# Mutating a minibinder against a DUF3010 family protein

Target, a DUF3010 family protein from uncultured Treponema sp.: MHIGIEVKKQEIIIVSSNAIKNDLIPGYSVKLSLDNDEISECIDFKKSLKMLFEEKQVSQISLIVGNSDSSKIRIIIEYLIQEVSYQLNILINTYSSTAIKKLKDKFAKENKVDFSDYCSRFNLKKYQENAFLVTWRYGK

Starting minibinder: MTPEQQREMDRNFSLTGLELGRLMVKSGDFPPEFIRHVLRSGIEQAEAFPELARQLREVLAEVQ

In silico complex, binder last:
Amino acid sequence: MHIGIEVKKQEIIIVSSNAIKNDLIPGYSVKLSLDNDEISECIDFKKSLKMLFEEKQVSQISLIVGNSDSSKIRIIIEYLIQEVSYQLNILINTYSSTAIKKLKDKFAKENKVDFSDYCSRFNLKKYQENAFLVTWRYGK
Amino acid sequence: MTPEQQREMDRNFSLTGLELGRLMVKSGDFPPEFIRHVLRSGIEQAEAFPELARQLREVLAEVQ
């Protein structure tokens, strides 16, 4: 199972995808939160990630990462995702948040449809779109 | 997974720990226990990369 992950404030947005003959199809969506930066909260967040990734049989992750101006909580969340993926031997690729517009433009050029319009076909919410999009770059 | 792919995963995880450790120490805004966790985790996976392990230990020594 391939998932895309975007970090928004204290939450992560997870969208699963399948690619069938170059058609990107969304699956399930999940949100998780890291409430604060205390060590006990980080441990609980890692436990939740491990349980989710094992239960959903995640085999690959596309993670959107922030730049050097990222908030403390975003940096912690991004690291914890990478740590858990490493511990579970899950392939992880990272994508700059600044590259998302370029990726949307490339999607539109190759598929002849605006990405948001494409997502509306599957009843995806706006907040899910970027996490879904980054799963498309797996085979590039 | 091939041994080569595993080695590259180990290196990349340890390098991630080094880069974040440096950023977090410079920032001063992160809990020291978290910084130590990141750096120690990177050191554990840097057995095959002595220069990377050395740099990780240097940063760990800077954590208050």

All structures and effects on binding described here were computed, and none was tested by experiment.

## Phe13 to His, Phe34 to His

Following the binder mutations Phe13 to His and Phe34 to His, predicted binding was far weaker than for the starting design, the first parent sequence. Phe13 had rested against target Tyr79, Glu83 and Tyr86, and Phe34 against target Ile76 and Tyr79. The mutant could not be placed reliably, perhaps because smaller, more polar rings covered this largely hydrophobic surface poorly.

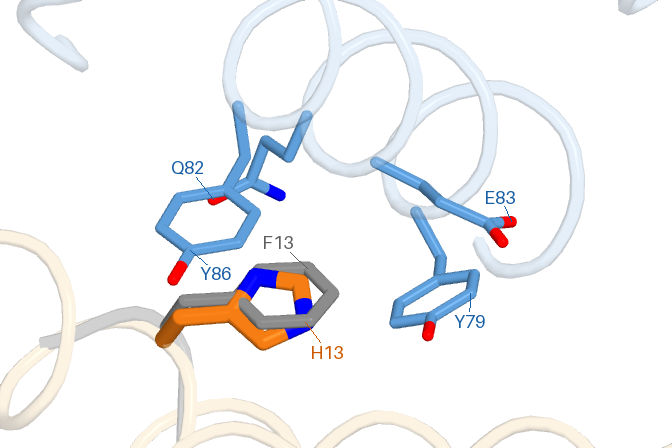
Phe13 to His, overlaid on the parent pose, with the old side chain gray, the new one orange and target Tyr79, Gln82, Glu83 and Tyr86 blue. Throughout, dashed lines are the polar contacts of just the one model drawn; the text follows the consensus of the predictions, so the two can differ.

## Thr16 to Ser, Val38 to Ala

Predicted affinity for the Thr16 to Ser, Val38 to Ala mutant fell sharply. Thr16 had grazed target Gln82, and Val38 had leaned on target Tyr79. No dependable complex emerged; trimming these side chains may have left the interface underpacked.

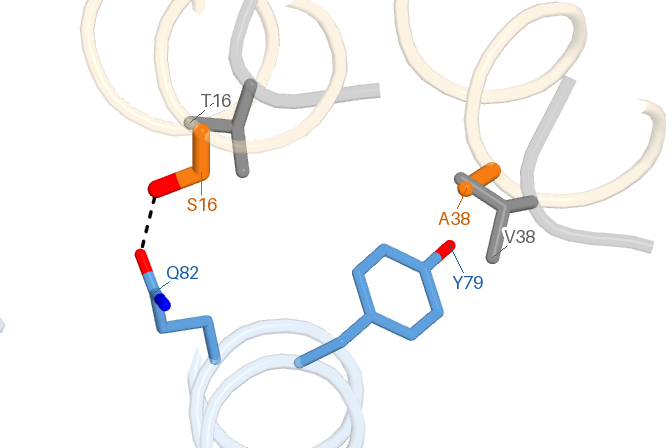
Thr16 to Ser and Val38 to Ala, with target Tyr79 and Gln82.

## Phe13 to Val, Leu23 to Ile, Phe34 to Met

Against the target, the mutant with Phe13 to Val, Leu23 to Ile and Phe34 to Met was predicted to perform far worse than the parent sequence. Its placement was uncertain. Leu23 had only brushed target Ile75, so losing both rings around target Tyr79 seemed the likelier cause.

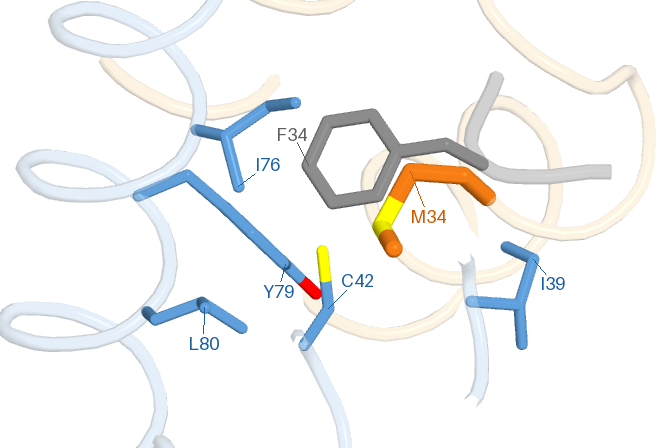
Phe34 to Met, with target Ile39, Ile76 and Tyr79.

## Phe30 to Leu, Pro31 to Val

Modeled together, Phe30 to Leu and Pro31 to Val appeared to impair binding. In the binder's loop, Leu30 lost the ring's contacts with target Lys72, Ile75 and Ile76, while position 31 moved from target Asp37 to Ile39. The binder shifted, reaching target Leu91 and Ile92 but giving up its Phe34 packing and the backbone hydrogen bond from its Asp29 to target Lys72.

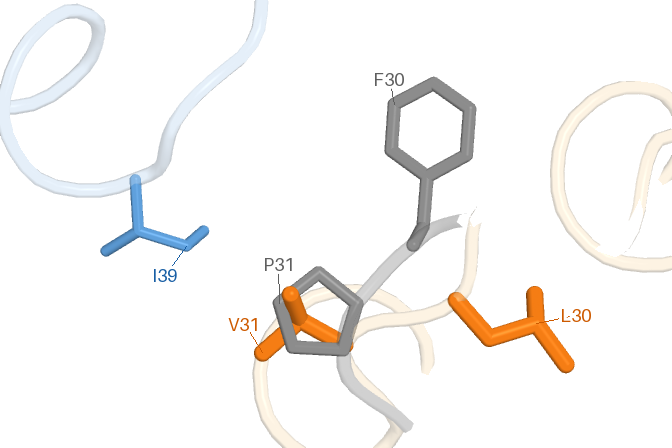
Phe30 to Leu and Pro31 to Val, with target Ile39 and the parent overlaid on the new pose.

## Phe13 to Gln, Pro31 to Leu

With Phe13 to Gln and Pro31 to Leu in place, modeled binding was weaker. Gln13 kept target Tyr86 but lost Tyr79 and Glu83, suggesting that a flexible amide could not replace the broad ring. Leu31 scarcely reached target Asp37, and binder Gln45 lost its hydrogen bond to target Tyr86.

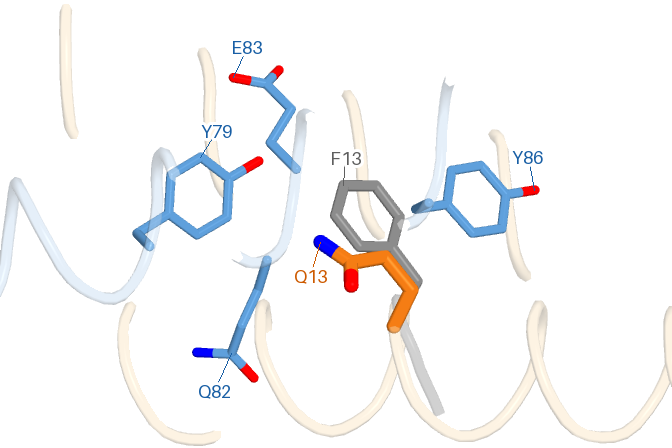
Phe13 to Gln, with target Tyr79, Glu83 and Tyr86.

## Asp29 to Glu, Val38 to Leu, Ser41 to Thr

Following Asp29 to Glu, Val38 to Leu and Ser41 to Thr, much weaker binding was expected, and the model settled on no clear arrangement. Asp29 had bonded to target Lys72 through its backbone, so a longer side chain offered no obvious gain. The other two mutations added bulk beside target Tyr79 and may have crowded it.

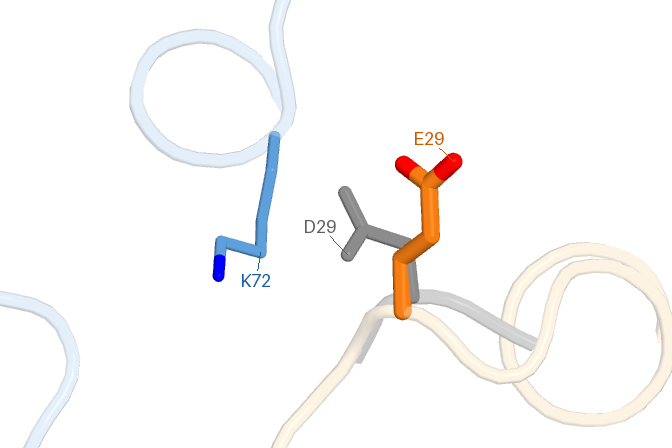
Asp29 to Glu, with target Lys72.

## Asp10 to Glu, Val38 to Phe, Gln45 to Glu

Predicted affinity dropped steeply with Asp10 to Glu, Val38 to Phe and Gln45 to Glu. Asp10 and Gln45 had both hydrogen-bonded to target Tyr86, one from each binder helix. Altering their reach or charge, or forcing a ring against target Tyr79, could explain why no reliable complex formed.

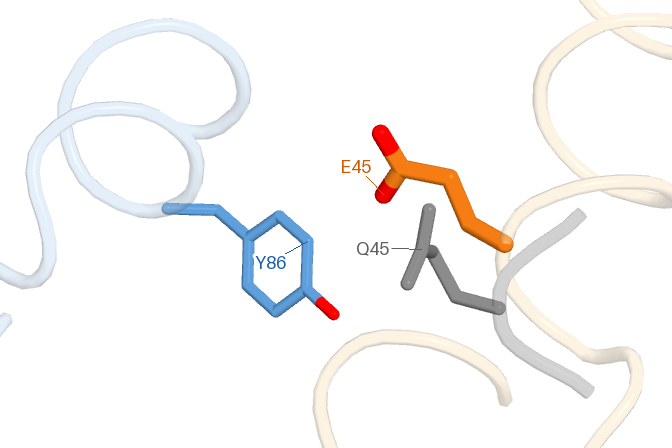
Gln45 to Glu, overlaid on the parent pose, with target Tyr86.

## Thr16 to Ser, Leu20 to Ala

The Thr16 to Ser, Leu20 to Ala mutant performed worse than the parent sequence in the predictions. Ser16 gained a hydrogen bond to target Gln82, but Ala20 fell short of target Tyr79, which leucine had covered. Binder Phe34 also left that tyrosine, and the lost packing apparently outweighed the new bond.

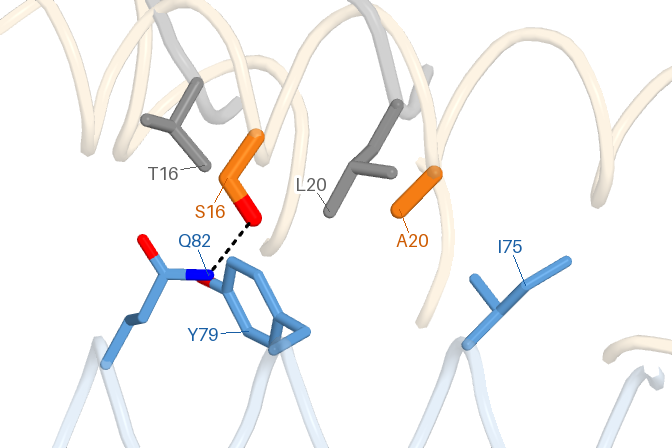
Leu20 to Ala and Thr16 to Ser, with target Ile75, Tyr79 and Gln82.

## Pro31 to Ser, His37 to Arg, Val38 to Ile

When Pro31 to Ser, His37 to Arg and Val38 to Ile were modeled, binding appeared severely impaired. The original residues had met target Asp37, Glu83 and Tyr79, respectively, the histidine with a hydrogen bond. Arginine can pair with glutamate, but without a trustworthy structure the contacts could not explain the result.

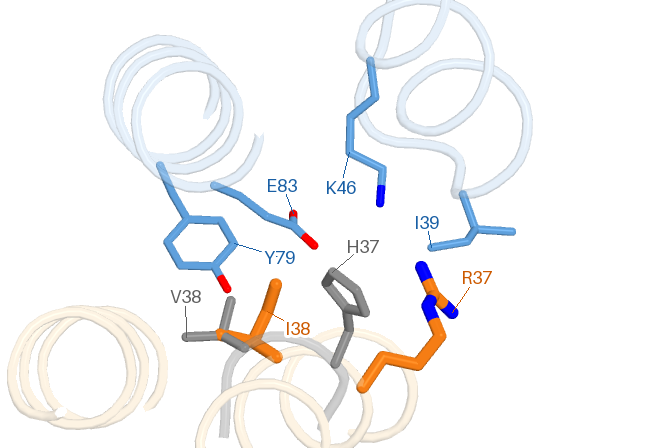
His37 to Arg and Val38 to Ile, overlaid on the parent pose, with target Lys46, Tyr79 and Glu83.

## Met9 to Leu, Glu33 to Lys

With Met9 to Leu and Glu33 to Lys in place, the target was predicted to be engaged far less well. Leu9 preserved the packing against target Tyr86 and Asn89, and Lys33 lost only a glancing contact with target Ile39. These small differences did not account for so large a drop.

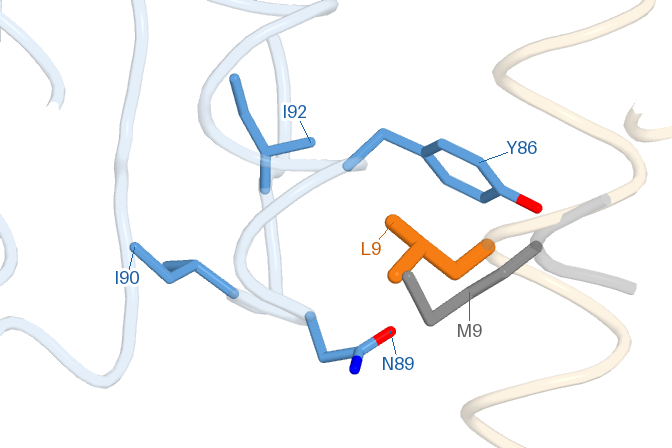
Met9 to Leu, with target Tyr86 and Asn89.

## Glu33 to Leu, Phe34 to Tyr

Following Glu33 to Leu and Phe34 to Tyr, computed binding was much weaker. Leu33 found no lasting partner, Tyr34 merely skimmed target Ile76, Tyr79 and Leu80, and binder His37 stopped packing against target Glu83. The added hydroxyl may have fitted poorly in this nonpolar patch.

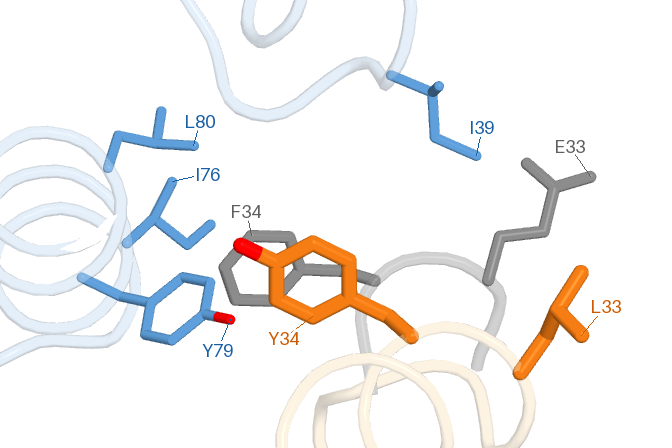
Phe34 to Tyr and Glu33 to Leu, with target Ile39, Ile76, Tyr79 and Leu80.

## Phe13 to Trp, Phe34 to Tyr

Predicted affinity for the Phe13 to Trp, Phe34 to Tyr mutant went down. The larger Trp13 kept phenylalanine's partners and added target Gln82. However, Tyr34 again made only marginal contact, and binder His37 lost its hold on target Glu83. Any benefit from tryptophan could have been masked.

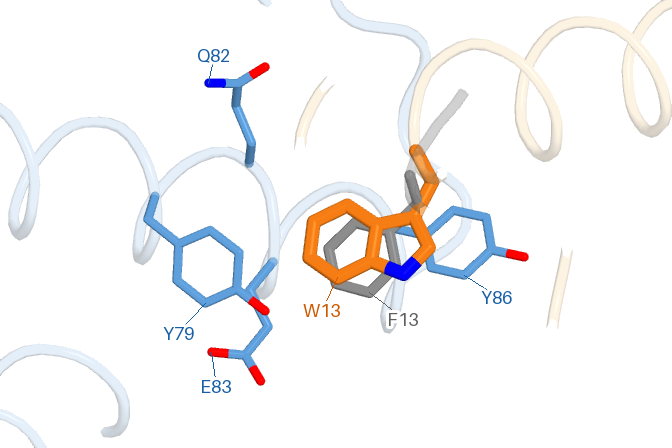
Phe13 to Trp, with target Tyr79, Gln82, Glu83 and Tyr86.

## Met1 to Pro, Glu8 to Val, Leu20 to Tyr

Against the target, the mutant with Met1 to Pro, Glu8 to Val and Leu20 to Tyr was predicted to perform far better, and it became the parent sequence. Leu20, on the first helix, had touched only target Tyr79. Tyr20 lay against target Ile75, Glu78 and Tyr79 and hydrogen-bonded to Glu78 and Gln82, its ring suiting the nonpolar surface and its hydroxyl the polar rim. Binder Thr16 also settled against target Tyr79 and Gln82, bonding to the latter, although binder Phe34 left Tyr79.

Pro1 only grazed target Asn89 and Val8 made no stable contact. Tyr20 was therefore the likeliest contributor, though it was never introduced alone.

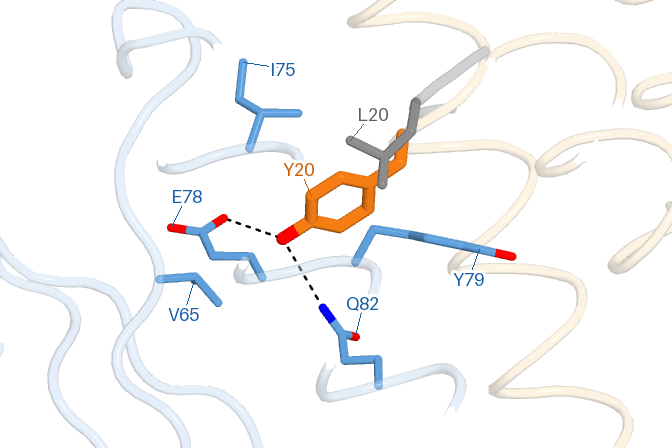
Leu20 to Tyr, with target Ile75, Glu78, Tyr79 and Gln82.

## Tyr20 to Phe, Phe30 to Leu, Val38 to Tyr

Modeling Tyr20 to Phe, Phe30 to Leu and Val38 to Tyr suggested far poorer binding than for the new parent sequence, with no convincing placement. Phe20 lacked the hydroxyl for bonding to target Glu78 and Gln82. Losing the loop's ring or crowding target Tyr79 with Tyr38 could also have contributed.

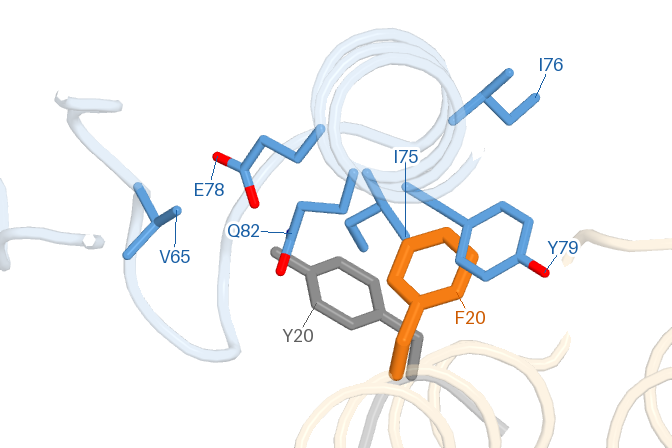
Tyr20 to Phe, overlaid on the parent pose, with target Ile75, Glu78, Tyr79 and Gln82.

## Met9 to Lys, Val38 to Met

With Met9 to Lys and Val38 to Met in place, predicted binding weakened. Lys9 traded packing against target Tyr86 and Asn89 for a hydrogen bond to Asn89, while the flexible Met38 stayed on target Tyr79. The second helix gained contact with target Ile39, but binder Thr16 let go of target Tyr79 and Gln82, apparently a poor exchange.

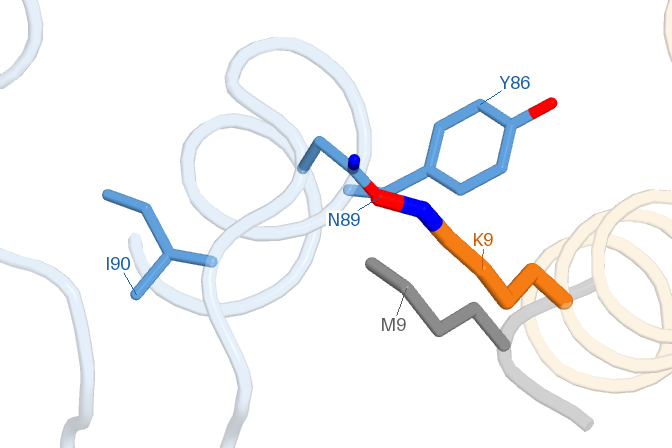
Met9 to Lys, with target Tyr86, Asn89 and Ile90.

## Leu23 to Ile, Phe34 to Val

Following Leu23 to Ile and Phe34 to Val, the target was expected to be bound better, and this mutant became the parent sequence. Ile23 kept leucine's contacts with target Ser68 and Ile75, while Val34 retained target Ile76 and added Ile39. Binder Met24, Pro31 and Glu33 gained packing against target Ile76, Asp37 and Ile39, respectively, although binder Thr16 lost its hydrogen bond. A compact hydrophobic residue at position 34 may have let its neighbors approach more closely, but the two mutations were not separated.

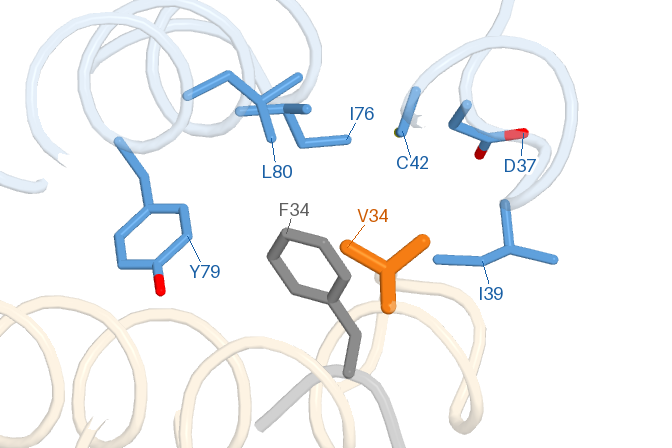
Phe34 to Val, with target Asp37, Ile39 and Ile76.

## Ile23 to Val, Phe30 to Val, Pro31 to Asn

Predicted affinity stayed about the same with Ile23 to Val, Phe30 to Val and Pro31 to Asn, so the parent sequence was retained. Val23 kept only target Ile75, and Val30 only target Ile76. Asn31 formed hydrogen bonds with target Asp37 involving backbone atoms, which may have offset the reduced packing.

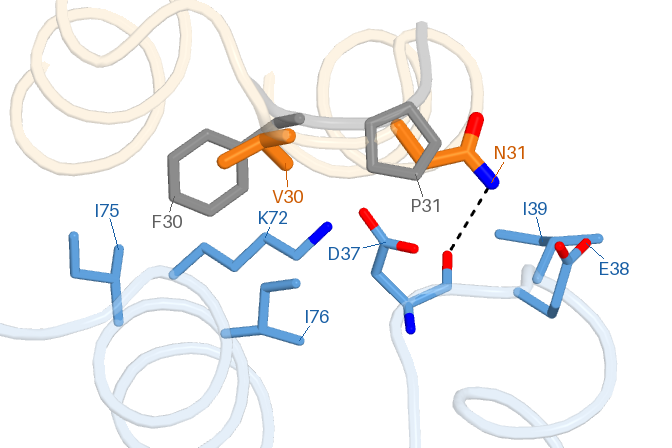
Phe30 to Val and Pro31 to Asn, with target Asp37, Lys72, Ile75 and Ile76.

## Met9 to Gly, Phe30 to Met, Val34 to His

The mutant with Met9 to Gly, Phe30 to Met and Val34 to His was predicted to perform far worse and could not be positioned with confidence. Glycine removed the side chain covering target Tyr86 and Asn89 and may have loosened the helix. The loop also lost its ring, and polar His34 probably suited target Ile39 and Ile76 poorly.

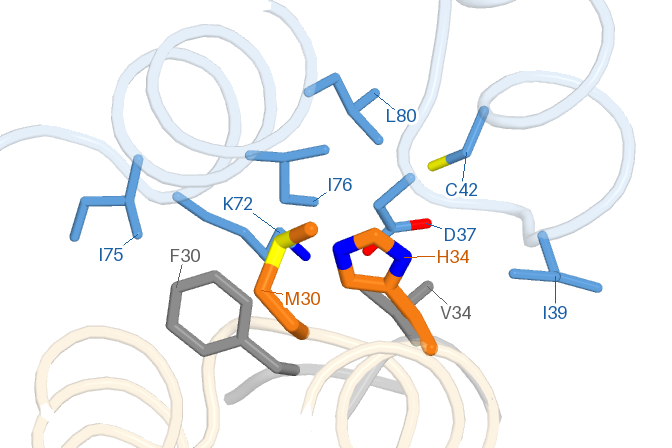
Phe30 to Met and Val34 to His, overlaid on the parent pose, with target Ile39, Lys72, Ile75 and Ile76.

## Ile23 to Val, Asp29 to Tyr

In the model, Ile23 to Val with Asp29 to Tyr appeared to impair binding. Tyr29 turned a faint contact with target Lys72 into packing and a backbone hydrogen bond. However, Val23 lost target Ser68, and binder Met24, Pro31 and Glu33 lost their recently gained contacts, which plausibly cost more.

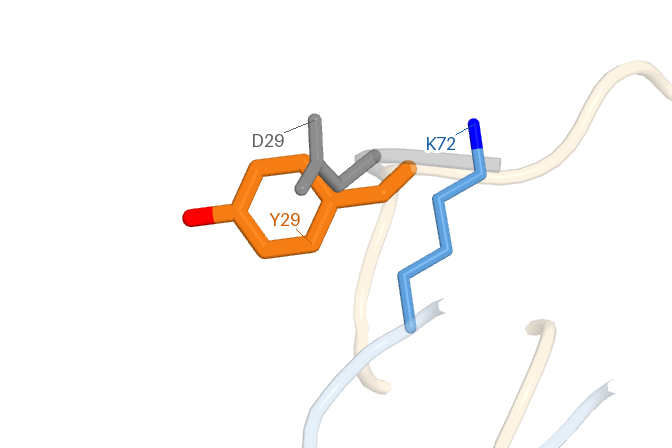
Asp29 to Tyr, with target Lys72.

## The final design

The best design carried Met1 to Pro, Glu8 to Val, Leu20 to Tyr, Leu23 to Ile and Phe34 to Val. It was predicted to bind far better than the starting design, with a confidently modeled interface.

Final sequence: PTPEQQRVMDRNFSLTGLEYGRIMVKSGDFPPEVIRHVLRSGIEQAEAFPELARQLREVLAEVQ

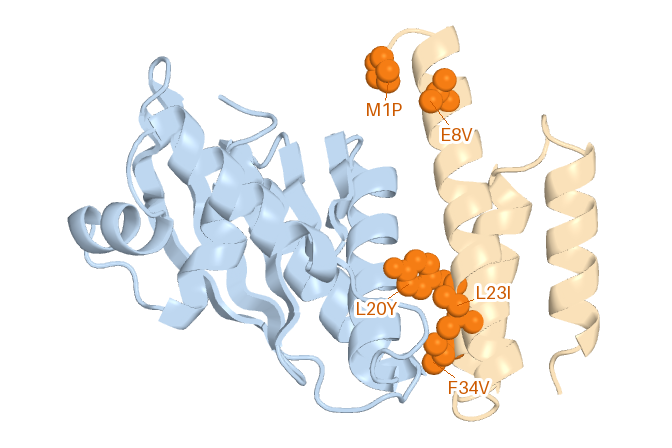
The final complex, with the target pale blue, the binder pale orange and side chains that differ from the start as orange spheres.

## What this target wants from a binder

The predictions favored hydrophobic cover along the target helix bearing Ile75, Ile76, Tyr79 and Tyr86, edged with hydrogen bonds. On the binder's first helix, that meant Met9 and Phe13 for packing and a tyrosine at position 20 to reach target Glu78 and Gln82. Branched, nonpolar Ile23 and Val34 suited the target's isoleucines. Binder Asp10 and Gln45 bonded to target Tyr86, and binder His37 to target Lys46 and Glu83. In the loop, Phe30 was replaced without predicted cost only in the mutant that also gained hydrogen bonds from Asn31.

The predictions disfavored mutants with smaller or polar residues at binder position 13, alanine at 20, or histidine or tyrosine at 34. Every mutant that replaced Met9 or Val38 also fared worse. Because mutations always came in groups, these preferences remained inferences, but a new hydrogen bond seldom seemed to repay lost packing. The largest predicted gain came when one side chain supplied both.